# Mutations in a nanobody designed against an Ltp family lipoprotein

The target was a bacterial Ltp family lipoprotein.

Target sequence: MTGFSRDGLIDQLSSPYGDGYDRDDATVAVDSLSVDWNEQAVRSARQYLEMSGFSCRGLIEQLSSDFGEKFTRSQATYGARQAGAC

Starting nanobody, numbered sequentially: QVQLQESGGGLVQAGGSLRLSCAASGSIFRIVYMGWYRQAPGKQRELLASILSAGSINYADSVKDRFTISRDNAKNTVYLQINSLKPEDTAVYYCNSRIRGGGGDIESYWGQGTQVTVSS

Backbone model:
């Protein structure tokens, strides 16, 4: 699984259209992982840039929004910078 | 599996308006992008308007003053309001959705298209 934020992965695992786990169980599972969330933000930023052009600010917003990928703003900024949009 | 259904096309006189709809159905976890494209006979498919899940909107320069994209997330539906129609807007209009799958890949889905014909 690649390109997910912490909260995005919890959402995926606990969604009835995803894996359907109870949300508390999904949270425990995700928090037990050794994940570099900054690196996940880089992978997600690259996926978006392959799909469409973005300004630096626009990509950070897509990565960090509750309606986007739900990275923290720090993680989204790191991802956008490392992917070359900033 | 995901299915997209366009509607709202038809025959209209120059200067008229239509509202196109695209409803997404199936096993939809997270739509990250909805876009409207068109293809006229003998021409390449072109992007007209898109909307990202965080709300960012993009328009092609050729239509930005006349077309408006919007969405209804509760219905997984995107709309394209097309105003001040010209004969050169005659084309098949396609909806595209890009959806993040469970493995983290973003997958692309297309509708069947809806015909818009503008008479002068």
């Amino acid at each position: 699984m690649t390109g997910f934020s912490r909260d995005g992965l919890i959402d995926q695992l606990s969604s009835p259209y995803g894996d359907g786990y109870d949300r508390d169980d999904a949270t425990v599972a995700v928090d037990s992982l050794s994940v570099d969330w900054n690196e996940q933000a880089v992978r997600s930023a690259r996926q978006y840039l392959e799909m469409s052009g973005f300004s630096c600010r626009g990509l950070i917003e897509q990565l960090s929004s509750d309606f986007g990928e739900k990275f923290t703003r720090s993680q989204a900024t790191y991802g956008a910078r490392q992917a070359g949009a900033c | 599996q995901v299915q997209l259904q366009e509607s709202g096309g038809g025959l209209v006189q120059a200067g008229g308006s239509l509202r196109l709809s695209c409803a997404a159905s199936g096993s939809i976890f997270r739509i990250v992008y909805m876009g409207w494209y068109r293809q006229a006979p003998g021409k390449q498919r072109e992007l007209l308007a898109s909307i990202l899940s965080a709300g960012s909107i993009n328009y092609a320069d050729s239509v930005k003053d006349r077309f408006t994209i919007s969405r209804d997330n509760a219905k997984n539906t995107v709309y394209l309001q097309i105003n001040s129609l010209k004969p050169e807007d005659t084309a098949v209009y396609y909806c595209n959705s890009r959806i993040r799958g469970g493995g983290g890949d973003i997958e692309s889905y297309w509708g069947q298209g809806t015909q818009v014909t503008v008479s002068s």

All structures and binding outcomes here were computed, not measured in an assay.

## Trial 1: leucine 52 to phenylalanine, serine 53 to alanine, isoleucine 106 to leucine

In the binder's CDR2, Leu52 rested against target Phe54, and Ser53 hydrogen-bonded to target Gln62 and the Phe67 backbone. Ile106 in CDR3 grazed target Gln47 and Met51. Predicted binding was essentially unchanged, so the starting design remained the running best. The phenylalanine additionally reached target Tyr48, Met51 and Ser52, and the new leucine met Met51, but alanine lost both hydrogen bonds. Gains and losses may have cancelled.

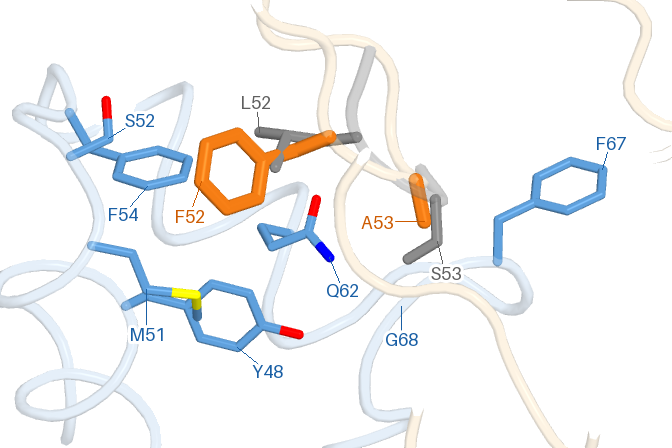
Leucine 52 to phenylalanine and serine 53 to alanine (old side chains gray, new orange), with target residues including Phe54 and Gln62 in blue. Here and below, any dashes link polar atoms that lie close in one sampled model; the text counts only contacts that most of the models share.

## Trial 2: serine 53 to tyrosine

Binder Ser53, the partner of target Gln62 and Phe67, was mutated alone. The variant ranked far lower than the running best and was discarded. No reliable pose emerged; the ring may have been too bulky for this site.

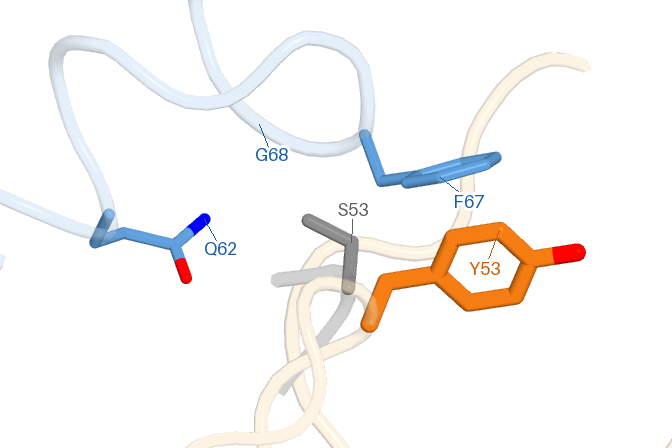
Serine 53 to tyrosine, with target Gln62, Phe67 and Gly68.

## Trial 3: leucine 52 to arginine, serine 53 to asparagine, aspartate 105 to threonine

These mutations replaced two CDR2 residues touching target Phe54, Gln62 and Phe67, and a CDR3 aspartate that brushed target Gln47. Predicted binding was sharply reduced, and none was kept. The complex could not be modelled confidently, leaving the cause unresolved.

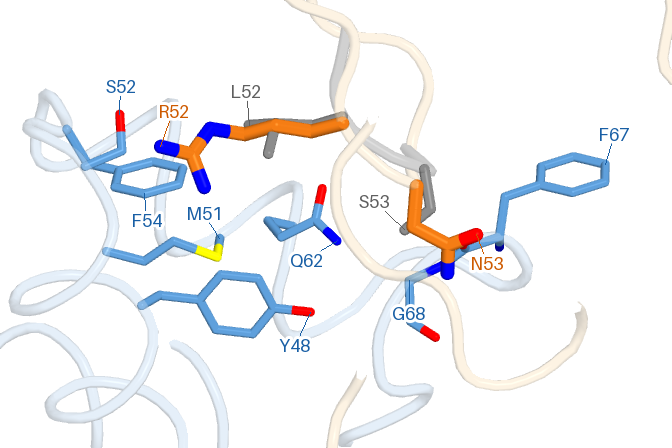
Leucine 52 to arginine and serine 53 to asparagine, superimposed on the earlier pose near target Phe54 and Gln62.

## Trial 4: valine 32 to tyrosine, serine 53 to leucine, alanine 54 to proline

Val32 in CDR1 lay against target Tyr48 and Met51, while binder Ser53 and the Ala54 backbone hydrogen-bonded to target Gln62. The variant scored far below the running best and was dropped. Its placement was uncertain, although crowding or lost hydrogen bonds could have contributed.

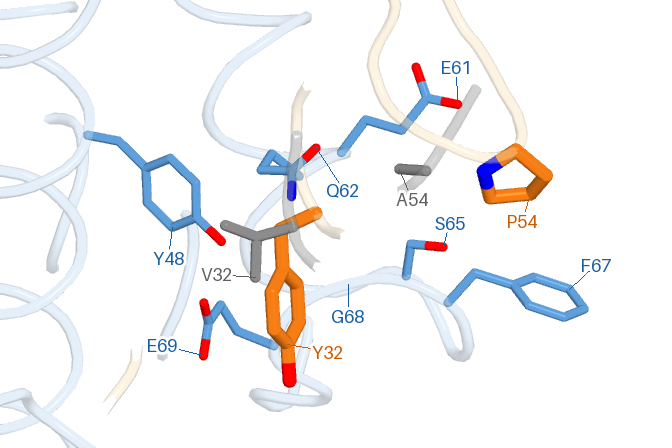
Valine 32 to tyrosine and alanine 54 to proline, with target Tyr48 and Gln62.

## Trial 5: glycine 103 to proline

Gly103 in CDR3 only skimmed target Met1, Thr2 and Phe4. Proline was predicted to boost binding greatly, and this design became the running best. The ring packed against target Leu9 and Gln12, and the pose shifted, bringing binder Tyr33 onto target Phe54 and binder Leu52 onto target Tyr48. Proline restricts backbone motion and may have steadied a favorable loop shape.

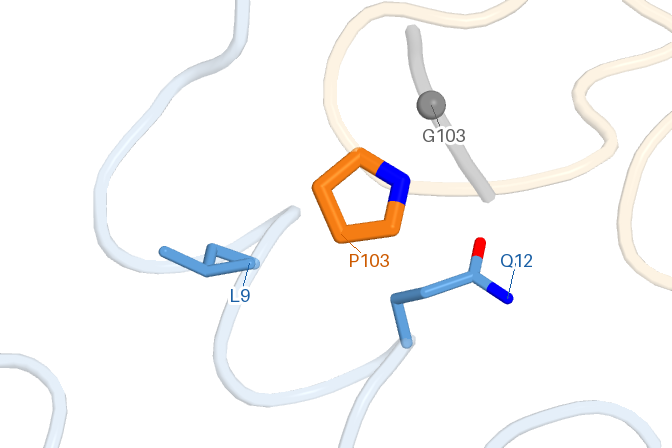
Glycine 103 to proline, with target Leu9 and Gln12.

## Trial 6: arginine 30 to tyrosine, glycine 101 to asparagine, isoleucine 106 to lysine

Arg30 in CDR1 formed a salt bridge with target Asp11. In CDR3, Gly101 grazed target Gln12, and Ile106 contacted target Thr2 and Met51. The combination ranked much lower and was rejected. Tyrosine packed against target Phe67 and lysine paired with target Glu69, but these gains apparently did not offset losing the Asp11 bridge and Met51 packing.

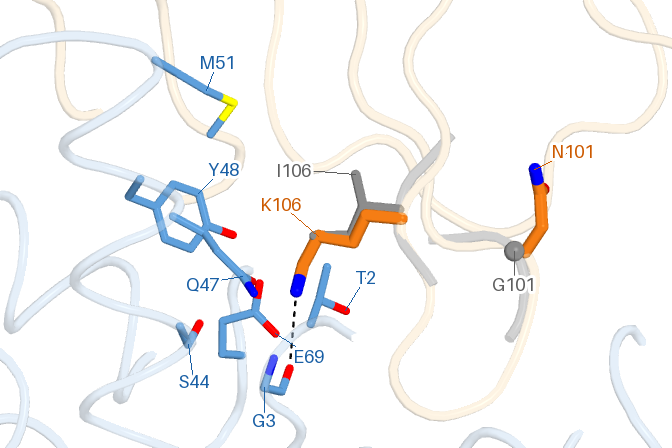
Isoleucine 106 to lysine and glycine 101 to asparagine, with target Thr2, Met51 and Glu69.

## Trial 7: serine 53 to asparagine

Binder Ser53 now made two hydrogen bonds to target Gln62 and one to the Phe67 backbone. Asparagine was predicted to impair binding severely, so serine stayed. Only the bond from the residue's own backbone disappeared, a small change that did not readily explain the outcome.

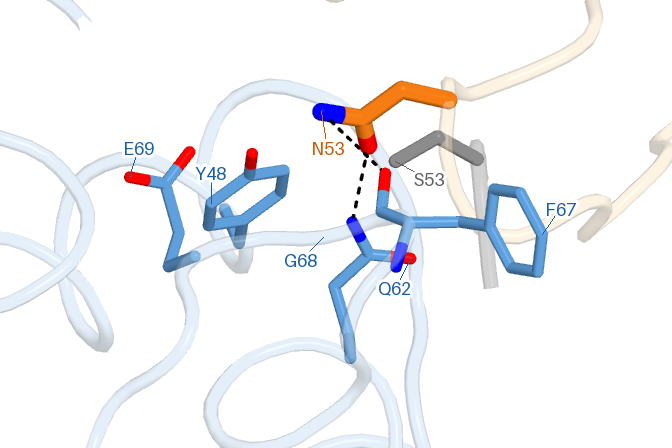
Serine 53 to asparagine, with target Gln62 and Phe67.

## Trial 8: serine 53 to aspartate

The same serine, bonded to target Gln62 and Phe67, was exchanged for an acidic residue. Predicted binding was greatly reduced, and the mutation was discarded. Aspartate kept a hydrogen bond to Gln62 but none to Phe67. A carboxylate, larger than a hydroxyl and unable to donate hydrogen bonds, probably fitted poorly.

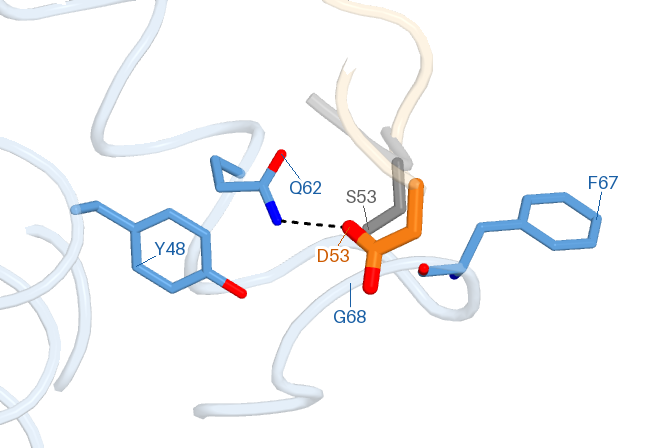
Serine 53 to aspartate, with target Gln62 and Phe67.

## Trial 9: phenylalanine 29 to leucine, proline 103 to methionine, glycine 104 to aspartate

Phe29 in CDR1 covered target Asp11, Gln12, Ser15 and Tyr17. In CDR3, Pro103 touched target Leu9 and Gln12, and the Gly104 backbone hydrogen-bonded to target Thr2. This variant scored far below the running best and was set aside. Methionine reached target Phe4 and Leu9, but leucine and aspartate made only glancing contacts. Lost packing, hydrogen bonds or loop rigidity could each have mattered.

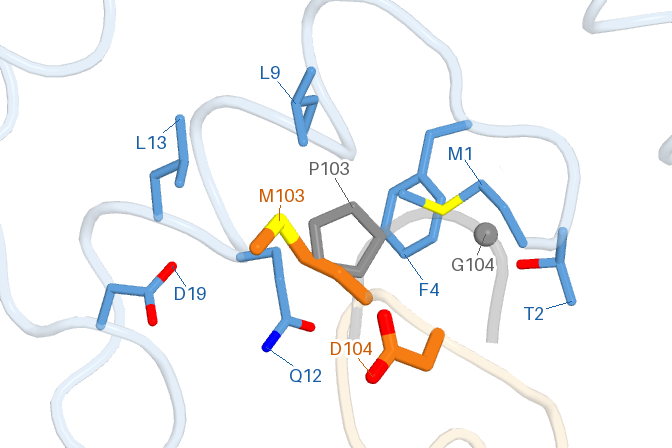
Proline 103 to methionine and glycine 104 to aspartate, with target Thr2, Phe4 and Leu9.

## Trial 10: leucine 52 to phenylalanine, alanine 54 to glycine, asparagine 58 to lysine

Within CDR2, Leu52 contacted target Tyr48, Phe54 and Gln62; Ala54 touched target Glu61 and Gln62; and Asn58 hydrogen-bonded to target Ser52 and Gly53. Together the mutations were predicted to diminish binding markedly and were dropped. With no dependable pose, their separate effects remained unknown.

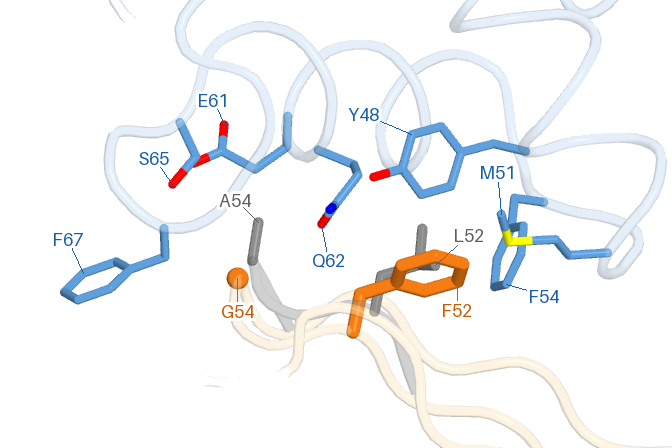
Leucine 52 to phenylalanine and alanine 54 to glycine, overlaid on the earlier pose near target Phe54 and Gln62.

## Trial 11: leucine 52 to serine

Binder Leu52, lying against target Tyr48, Phe54 and Gln62, was made small and polar. The design ranked lower and was not kept. Serine still touched Phe54 and hydrogen-bonded to Gln62 but no longer reached Tyr48, suggesting that this patch preferred nonpolar bulk.

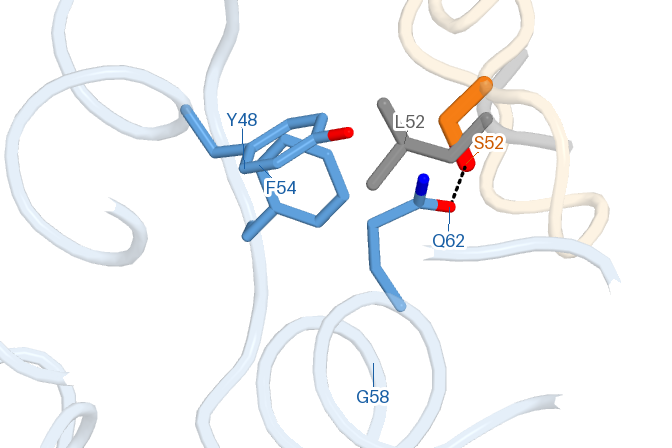
Leucine 52 to serine, with target Tyr48, Phe54 and Gln62.

## Trial 12: serine 27 to leucine

Ser27 in CDR1 made marginal contact with target Tyr17. Leucine left predicted binding about level, and the running best stood. It packed against Tyr17, but that contact seemed to add little.

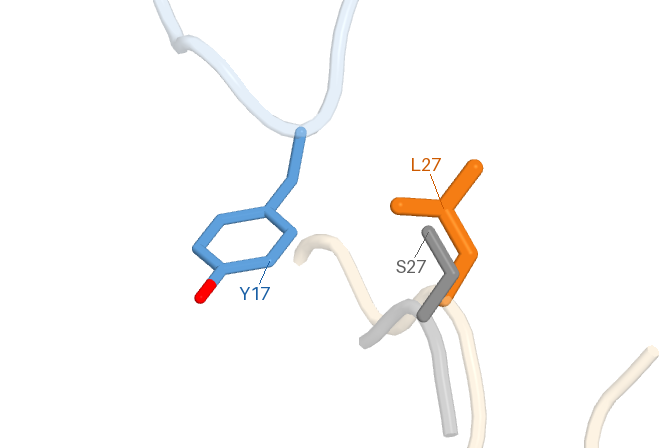
Serine 27 to leucine, with target Tyr17.

## Trial 13: valine 32 to methionine, leucine 52 to phenylalanine, glycine 102 to proline

Binder Val32 and Leu52 both touched target Tyr48, while Gly102 in CDR3 brushed target Gln12. Predicted binding was improved, and all three mutations were carried forward. Methionine reached target Gly68 and Glu69, phenylalanine added target Met51 and Ser52 to leucine's contacts, and proline still hardly met Gln12. Broader packing or a stiffer loop may have helped, but no mutation was tested alone.

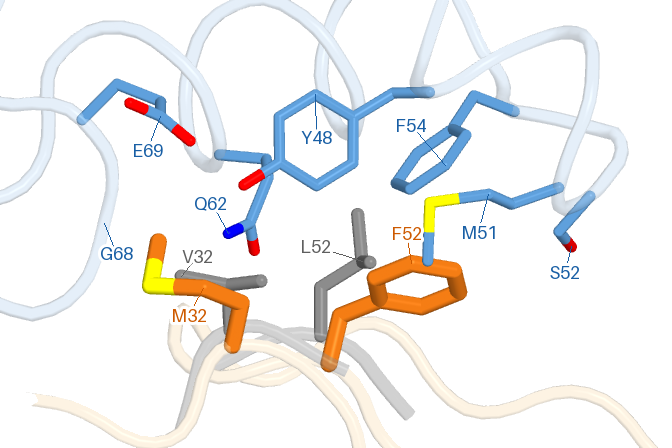
Leucine 52 to phenylalanine and valine 32 to methionine, with target Tyr48, Met51, Phe54 and Glu69.

## Trial 14: aspartate 105 to leucine

Asp105 in CDR3 lightly touched target Thr2. The variant scored on a par with the running best and was not adopted. Leucine rested on target Met1, a gain perhaps offset by a lost hydrogen bond between binder Gly104 and target Thr2.

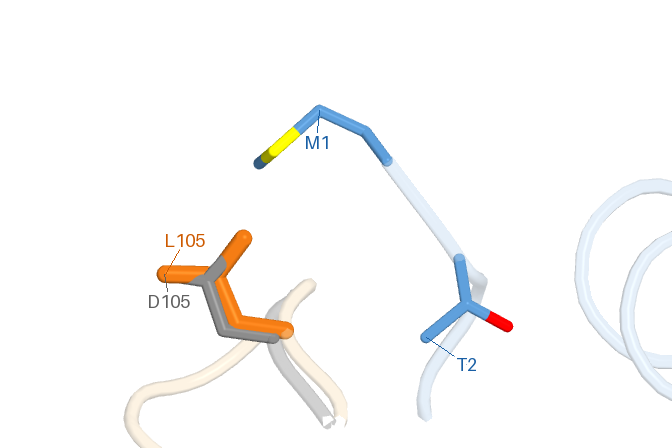
Aspartate 105 to leucine, with target Met1 and Thr2.

## Trial 15: isoleucine 106 to phenylalanine

Ile106 in CDR3 sat against target Thr2. With phenylalanine, the design scored above the running best and replaced it. The ring packed against target Gln47, Tyr48 and Met51, and binder Arg100 gained a hydrogen bond to target Ser44. A broad aromatic face probably suited this partly nonpolar helix surface.

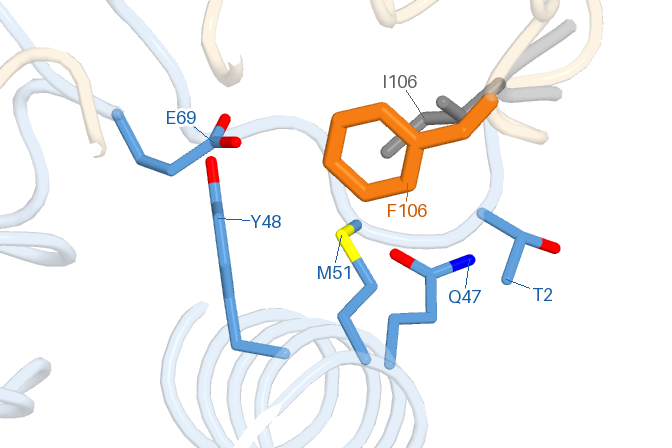
Isoleucine 106 to phenylalanine, with target Gln47, Tyr48 and Met51.

## Trial 16: phenylalanine 52 to lysine

Binder Phe52 spanned target Tyr48, Met51, Ser52 and Phe54. Lysine was predicted to impair binding strongly and was rejected. It hydrogen-bonded to target Ser52 and still touched Phe54 but lost Tyr48 and Met51. As with serine here, a polar contact apparently could not replace hydrophobic packing.

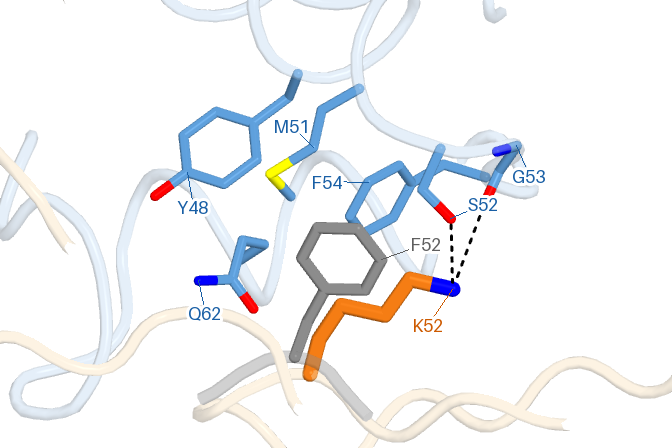
Phenylalanine 52 to lysine, with target Tyr48, Met51, Ser52 and Phe54.

## Trial 17: arginine 100 to phenylalanine

Arg100 in CDR3 formed a salt bridge with target Glu69 and hydrogen bonds to target Ser44, Gln47 and the Thr2 backbone. The variant ranked far lower, so arginine was retained. The new ring settled on target Gln47, Tyr48 and Met51, while binder Phe106 lost the latter two. The likely costs were the missing polar network and competition between the rings.

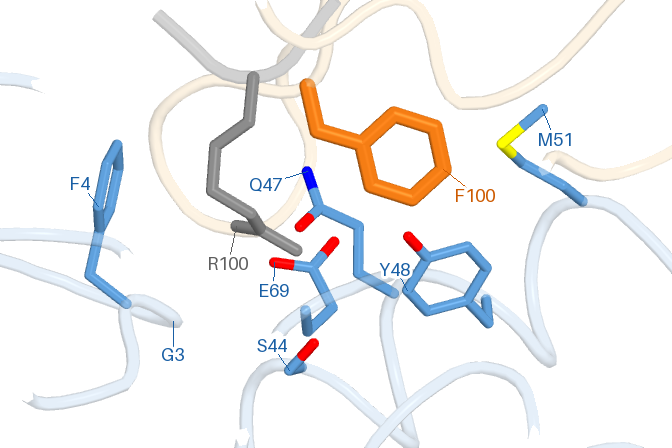
Arginine 100 to phenylalanine, with target Ser44, Gln47, Tyr48 and Glu69.

## The final design and the target's preferences

The best design came from trial 15 and ranked far higher than the start, with a confidently predicted interface. It carried valine 32 to methionine, leucine 52 to phenylalanine, glycines 102 and 103 to proline, and isoleucine 106 to phenylalanine.

Final sequence: QVQLQESGGGLVQAGGSLRLSCAASGSIFRIMYMGWYRQAPGKQRELLASIFSAGSINYADSVKDRFTISRDNAKNTVYLQINSLKPEDTAVYYCNSRIRGPPGDFESYWGQGTQVTVSS

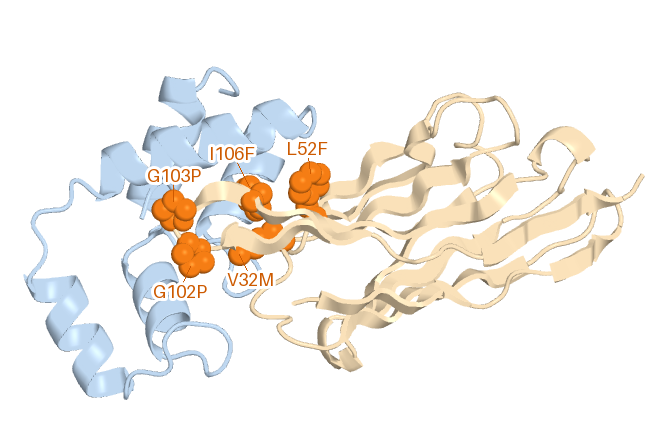
The final complex, with the target pale blue, the binder pale orange and side chains that differ from the start as orange spheres.

The predictions favored aromatic residues at binder positions 52 and 106 around target Tyr48 and Met51, and a rigid proline at 103. Met32 and Pro102 were supported only as a group with Phe52. Polar anchors flanked this packing: a small serine at binder position 53 for target Gln62 and Phe67, and arginine at 100 for target Ser44, Gln47 and Glu69. Binder Phe29, Arg30, Ala54 and Asn58 seemed worth preserving, although they were changed only in combinations. Extra hydrophobic contacts at 27 or 105 brought no clear gain. The predictions disfavored larger side chains at 53, polar or charged ones at 52, and an aromatic replacement for Arg100.